# A minibinder against a HobA family DNA replication regulator

The binder covered a largely nonpolar surface of its target, a bacterial HobA family DNA replication regulator. The site ran along a helix with acidic residues near one end and spread onto neighboring loops bearing aromatic rings and prolines.

Target sequence: MQDFLSFVKDFIQKKGMLYSWLDSERFKISPLLSSRLSYLLDGKTFIVICDDERTWFEEYFLSLVNAKSARPLLPFFSLKGFKLDNYDKNEDLLDDVLDLAYPNGYIYIYFGKDSSKMAKLAKNRKDSLMFILDEEYDNSFCLKSSDEHLDIKLITIAQLINACLDAIIFAKVKI

Starting binder, 64 residues: SEEEMLRAAGEVFLEIVRKYRLTRRQVLELAAIVIAAYVIRYGASLRAVRRVIRRAIRQYRREQ

The predicted pose of the binder on its target:
């Protein structure tokens, strides 16, 4: 088994120039990924949510993780099946419904603005994996909304996460 | 075990219906959500999950 930080480094270097921005960030992103993605091994479910401007990325991410491949389907889902608008006005109801739906536990993976309704939802769930625009928090990863390459960087993060999930499932990395 | 998980699910389902005073439509939506989640995520028997939820709905109706 390979060390997780070493795996991330090798992935970034193998992928070349598009991913090079992650090289300086690997010490920040690697512990977030290892600590949160390891919940897959505990049987937890991951709920992928984004702010309103990144619905394209939510769809991309879910499609990527559960692409038709030799890998088993992973428990990564959206909130769309829960008719969020109907439950959205009562956060306690949504929490109770999700706990009923996923009795082995769930966490969020969030991408977007700090001020969004979905960011608030994810922050209220312990150990959610947070990629937040323009705000720096302990235990989250900060991106800049002013970055002209933001969308490309989001795609590279999704590809990195997908590779980490593959490595975790096939026991290629130490967690 | 699967049987314990499904029994607990039926009780929690009914508690949610009572606590939030769900309408008939919302109860059916919740039932569909729970069935899908348990079958897809946990590989539970579709027949077993539907039976547990049906019993919870019948109990709720008797209590009204």
């Amino acid at each position: 088994m390979q060390d997780f930080l070493s795996f991330v480094k090798d992935f970034i270097q193998k992928k070349g120039m598009l991913y090079s921005w992650l090289d300086s960030e690997r010490f920040k992103i690697s512990p977030l990924l290892s600590s949160r993605l390891s919940y897959l091994l505990d049987g937890k479910t991951f709920i992928v949510i984004c702010d309103d401007e990144r619905t394209w990325f939510e769809e991309y991410f879910l499609s990527l993780v559960n692409a038709k491949s030799a890998r088993p389907l992973l428990p990564f889902f959206s909130l769309k099946g829960f008719k969020l608008d109907n439950y959205d006005k009562n956060e306690d109801l949504l929490d109770d419904v999700l706990d009923l739906a996923y009795p082995n536990g769930y966490i969020y993976i969030y991408f977007g603005k700090d001020s969004s309704k979905m960011a608030k939802l994810a922050k209220n769930r312990k150990d959610s994996l947070m990629f937040i625009l323009d705000e720096e928090y302990d235990n989250s990863f900060c991106l800049k909304s002013s970055d002209e390459h933001l969308d490309i960087k989001l795609i590279t993060i999704a590809q990195l996460i997908n590779a980490c999930l593959d490595a975790i499932i096939f026991a290629k990395v130490k967690i | 075990s699967e049987e314990e998980m499904l029994r607990a699910a039926g009780e929690v389902f009914l508690e949610i219906v009572r606590k939030y005073r769900l309408t008939r439509r919302q109860v059916l939506e919740l039932a569909a959500i729970v069935i899908a989640a348990y079958v897809i995520r946990y590989g539970a028997s579709l027949r077993a999950v539907r039976r547990v939820i049906r019993r919870a709905i019948r109990q709720y109706r008797r209590e009204q």

Binder helix 1 lay against target Asp96 and Leu100, while helix 2 reached from target Val97 and Phe82 to Phe77, Tyr102 and Pro103. All structures and outcomes here were computed, and none was measured in an experiment. Each trial made substitutions in the binder, starting from the running best and compared with it.

## Trial 1: glutamine in place of Val17, alanine in place of Tyr38

This pair was predicted to weaken binding greatly. Binder Tyr38 had hydrogen-bonded to the backbone of target Leu100 and rested against Ala101 and Pro103, whereas binder Val17 had no lasting target contact. The variant could not be placed reliably, so lost contacts and a disturbed binder fold both remained possible causes.

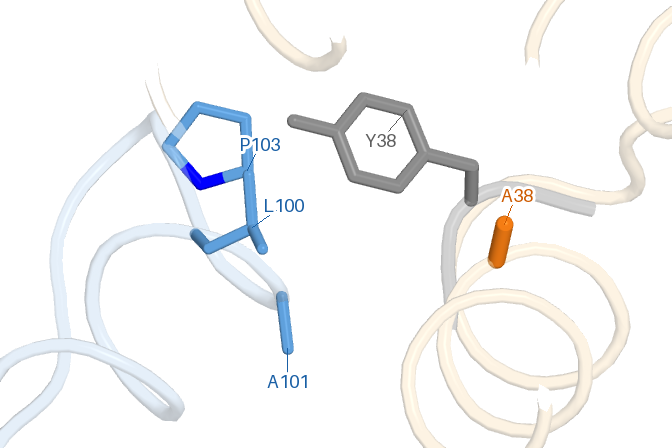
Alanine in place of binder Tyr38, with the old side chain gray, the new one orange, and target Leu100, Ala101 and Pro103 blue. Here and below, any dashes link polar atoms that lie close in one sampled model; some don't hold up in repeat predictions, and the text doesn't count them.

## Trial 2: valine in place of Ile33, phenylalanine in place of Tyr42

The calculation strongly disfavored these substitutions. Valine still touched target Phe82, but phenylalanine kept only target Pro103, giving up Tyr102 and Asn104, including a hydrogen bond to the latter's backbone. Binder Ile40 also left target Phe77. The missing hydroxyl may have mattered, although it was not tested alone.

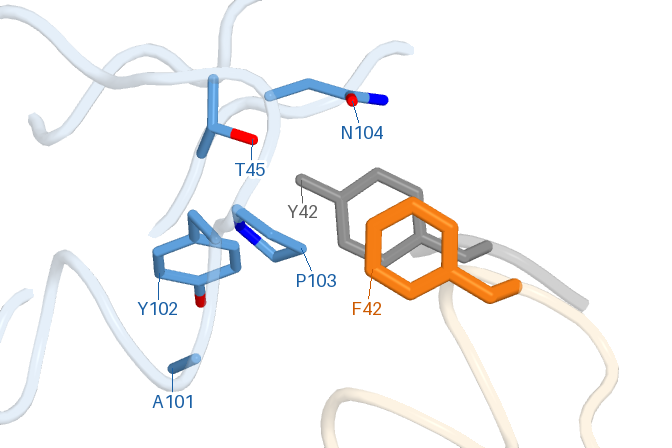
Phenylalanine in place of binder Tyr42, with target Tyr102, Pro103 and Asn104.

## Trial 3: asparagine in place of Ile40

This variant was predicted to bind much more weakly. Asparagine still met target Phe77, but binder Tyr38 lost target Ala101, and binder Arg41 and Tyr42 both lost target Tyr102. A polar amide probably suited the aromatic surface poorly and unsettled the neighboring contacts.

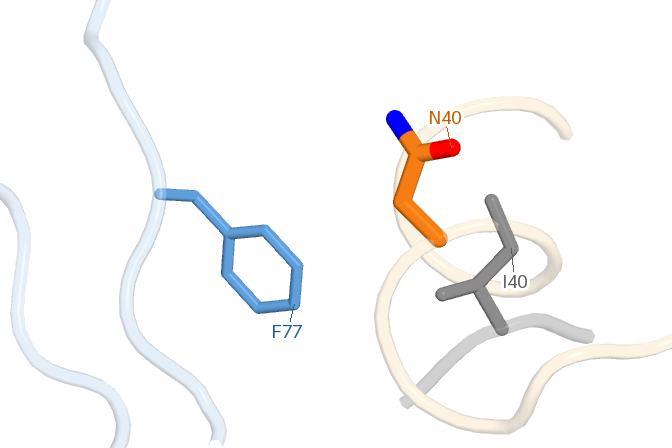
Asparagine in place of binder Ile40, beside target Phe77.

## Trial 4: lysine in place of Tyr38

Lysine was predicted to strengthen binding, and the variant became the running best. Where tyrosine had combined packing with a hydrogen bond to the backbone of target Leu100, lysine bonded to the backbones of both Leu100 and Ala101. Its positive charge plausibly suited the carbonyls exposed at the end of the target helix. Binder Ile33 gained target Val97, while binder Tyr42 lost target Asn104.

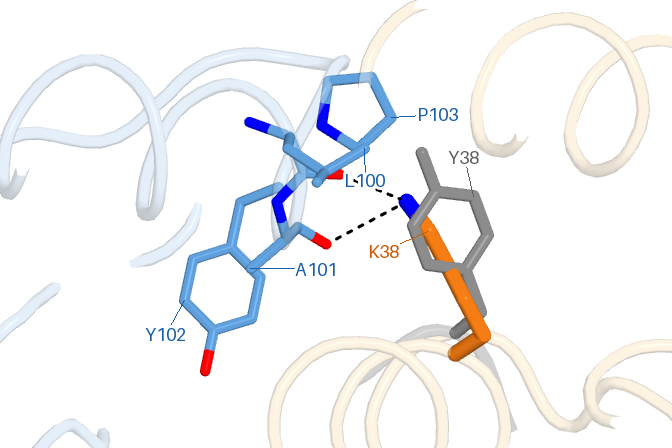
Lysine in place of binder Tyr38, with target Leu100 through Pro103.

## Trial 5: isoleucine in place of Tyr20, arginine in place of Lys38

Together these were computed to be highly unfavorable, and no dependable binding arrangement emerged. Binder Tyr20 had lain against target Asp92, Leu93 and Asp96, hydrogen-bonding to Asp96 and the Asp92 backbone. Isoleucine's side chain cannot make such bonds, and the bulkier arginine may have fitted lysine's site poorly.

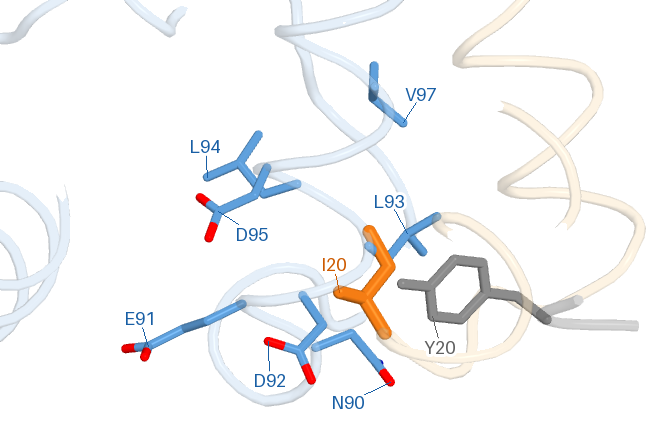
Isoleucine in place of binder Tyr20, overlaid on the earlier design's pose near target Asn90, Asp92 and Leu93.

## Trial 6: phenylalanine in place of Met5, aspartate in place of Glu29

The calculation favored this pair, and both were carried forward. Binder Met5 had no consistent contact in the running best, whereas phenylalanine settled against target Pro103. Binder Glu29 had sat near the like charge of target Asp85, while the shorter aspartate touched target Leu84. Either ring packing or reduced repulsion could have helped.

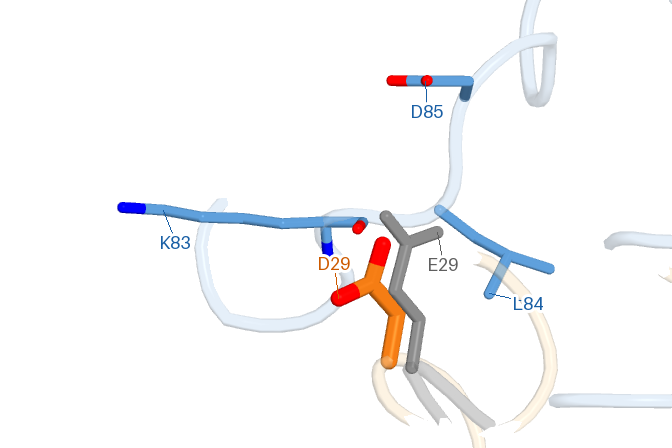
Aspartate in place of binder Glu29, with target Lys83, Leu84 and Asp85.

## Trial 7: arginine in place of Ala32

Predicted binding was essentially unchanged, and the substitution was not kept. Alanine had no regular partner on the target, and arginine only grazed target Gly81 and Lys83, apparently too lightly to matter.

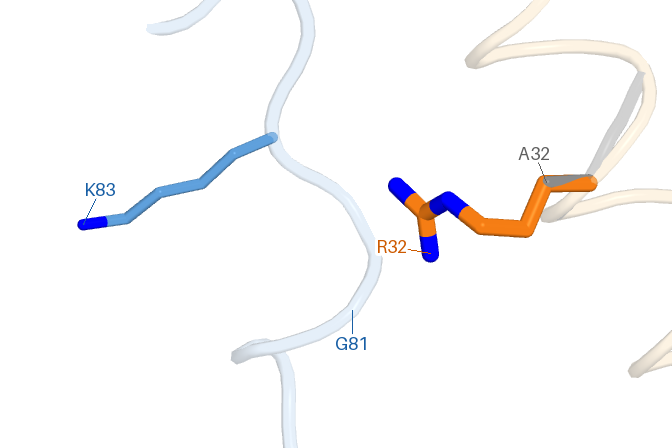
Arginine in place of binder Ala32, near target Gly81 and Lys83.

## Trial 8: leucine in place of Ile40, phenylalanine in place of Tyr42

These substitutions were predicted to weaken binding. Leucine only brushed target Phe77, against which isoleucine had packed, while phenylalanine retained target Tyr102 and Pro103. The looser fit offered one explanation, but the tyrosine hydroxyl had also been removed, as in trial 2.

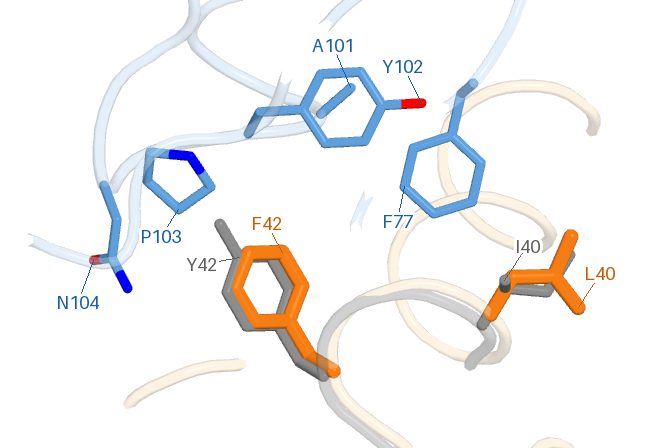
Leucine and phenylalanine in place of binder Ile40 and Tyr42, with target Phe77, Tyr102 and Pro103.

## Trial 9: serine in place of Thr23, aspartate in place of Arg24

Much weaker binding was predicted for this variant. Neither position held a stable target contact before or after, although binder Ala37 lost its packing against target Ala101. The contacts did not account for so large an effect.

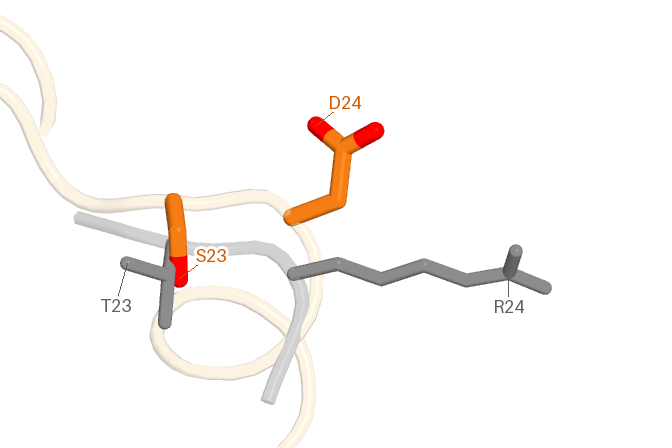
Serine and aspartate in place of binder Thr23 and Arg24, with no target residue near enough to draw.

## Trial 10: methionine in place of Ala9

Methionine was computed to be unfavorable. It packed against target Leu100, which alanine had scarcely reached, so the added contact did not explain the result. The larger side chain may have crowded the binder residues already around that leucine.

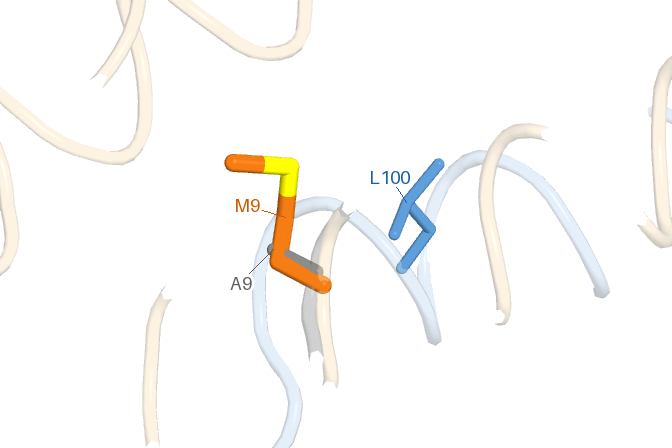
Methionine in place of binder Ala9, beside target Leu100.

## Trial 11: arginine in place of Val12, alanine in place of Ile40

The calculation was roughly indifferent to this pair, and neither was retained. Arginine touched target Leu100 more lightly than valine had, alanine maintained contact with target Phe77, and binder Arg41 gained packing against target Thr45. A small nonpolar residue thus seemed tolerable at position 40, although opposing effects could have canceled.

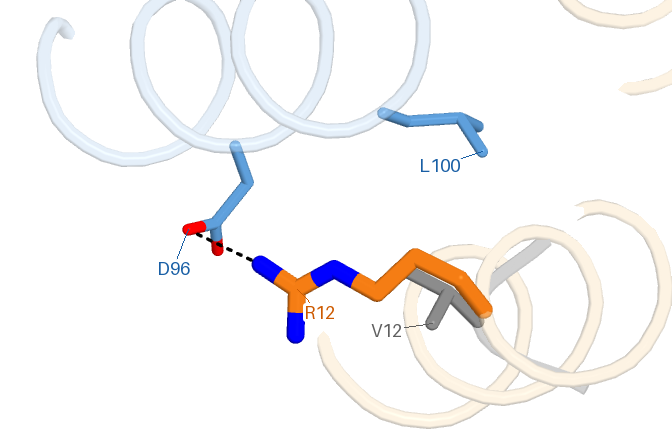
Arginine in place of binder Val12, with target Asp96 and Leu100.

## Trial 12: arginine in place of Val12, phenylalanine in place of Leu22

This variant was predicted to bind more tightly and became the running best. Here arginine formed a salt bridge with target Asp96 while lying against Leu100. Phenylalanine kept leucine's contact with target Leu93 and also reached Leu84. Binder Gln26 gained a hydrogen bond to target Asp85 and contact with Asn86, while binder Tyr20 lost target Asp92. Charge pairing and broader nonpolar coverage may both have contributed.

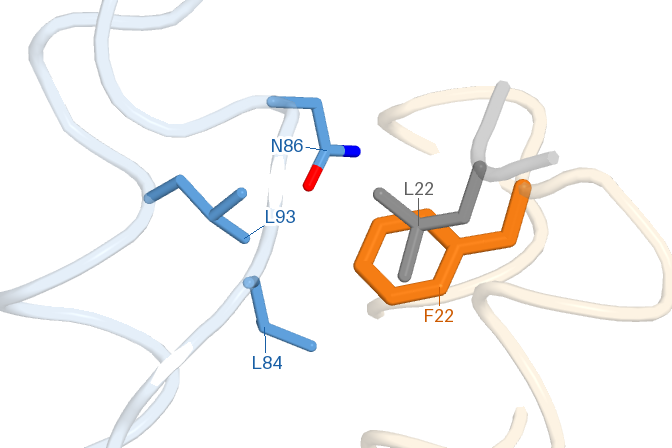
Phenylalanine in place of binder Leu22, with target Leu84, Asn86 and Leu93.

## Trial 13: valine in place of Phe13, arginine in place of Lys19

The pair was strongly disfavored by the calculation, which left the binder's placement uncertain. Binder Phe13 had packed against target Leu100, and binder Lys19 had formed a salt bridge with target Asp96. Because arginine preserved the charge, losing the ring seemed the likelier cause, but the two were never separated.

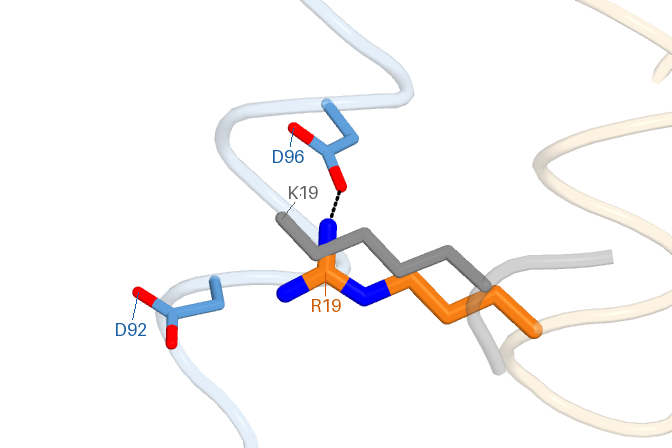
Arginine in place of binder Lys19, with target Asp92 and Asp96.

## Trial 14: tyrosine in place of Phe22, asparagine in place of Arg41

These changes were predicted to weaken binding sharply and yielded no trustworthy complex. Binder Arg41 had hydrogen-bonded to target Thr45 and the Gly43 backbone while contacting Pro75, Phe77 and Tyr102. Asparagine was probably too short to do the same, and tyrosine may have brought an unwelcome hydroxyl toward target Leu84 and Leu93.

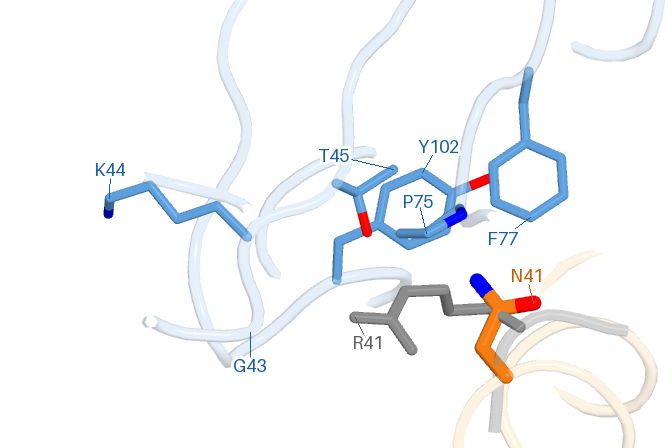
Asparagine in place of binder Arg41, with target Gly43, Thr45, Pro75, Phe77 and Tyr102.

## Trial 15: glycine in place of Phe22

Glycine was computed to be very unfavorable. The ring's contacts with target Leu84 and Leu93 vanished, and binder Gln26 lost its hydrogen bond to target Asp85. Binder Leu30 and Ile33 lost target Leu100 and Leu84, respectively. New hydrogen bonds from binder Tyr20 to the target backbone did not compensate, suggesting that a bulky residue here steadied the surrounding interface.

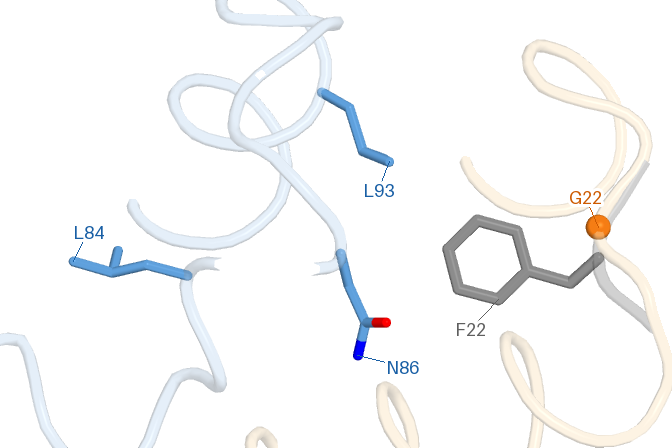
Glycine in place of binder Phe22, with target Leu84, Asn86 and Leu93.

## Trial 16: serine in place of Ala37, tyrosine in place of Lys38

The resulting design was predicted to bind far more weakly. Serine added a hydrogen bond to the backbone of target Ala101, while tyrosine traded lysine's bond there for packing against Ala101 and Pro103. Binder Tyr20 and Tyr42 gained contacts, but binder Gln26 lost target Asp85 and Asn86, and binder Ile40 lost target Phe77. This agreed with the earlier preference for lysine, though serine's share was unknown.

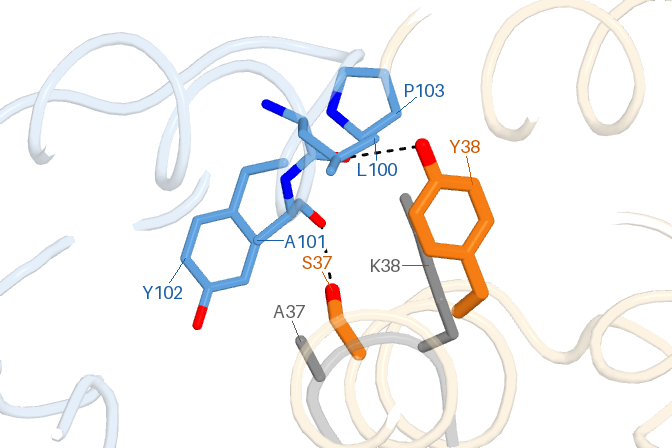
Serine and tyrosine in place of binder Ala37 and Lys38, with target Leu100 through Pro103.

## The design with Phe5, Arg12, Phe22, Asp29 and Lys38

The overall best came from trial 12 and included the substitutions from trials 4 and 6. It was predicted to bind far more tightly than the starting binder, with a confidently modeled interface.

Final sequence: SEEEFLRAAGERFLEIVRKYRFTRRQVLDLAAIVIAAKVIRYGASLRAVRRVIRRAIRQYRREQ

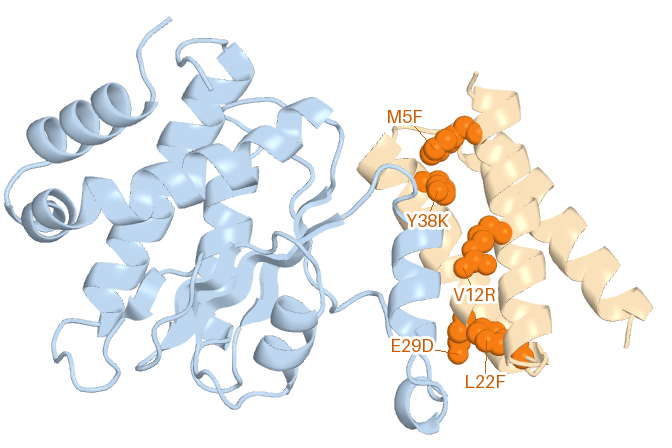
The final complex, with the target pale blue, the binder pale orange and the side chains that differ from the start as orange spheres.

## What the predictions favored

The predictions favored a nonpolar center, with binder Phe13, Ile16, Leu30, Val34 and Ala37 covering target Val97, Leu100 and Ala101. Toward the edges, binder Phe22 spanned target Leu84 and Leu93, binder Ile33 met target Phe82, and binder Phe5 and Tyr42 lay against target Pro103.

The favored polar residues had specific partners. Binder Arg12, Lys19 and Tyr20 engaged target Asp96, and binder Gln26 bonded to target Asp85. Binder Lys38 met the backbone at the end of the target helix, while the long binder Arg41 reached target Gly43 and Thr45.

Single substitutions argued against asparagine at binder position 40, methionine at 9 and glycine at 22. Paired substitutions suggested, less firmly, preserving binder Phe13, Tyr20, Arg41 and Tyr42, as well as Thr23 and Arg24 outside the interface. Added contact alone was no guarantee of tighter predicted binding.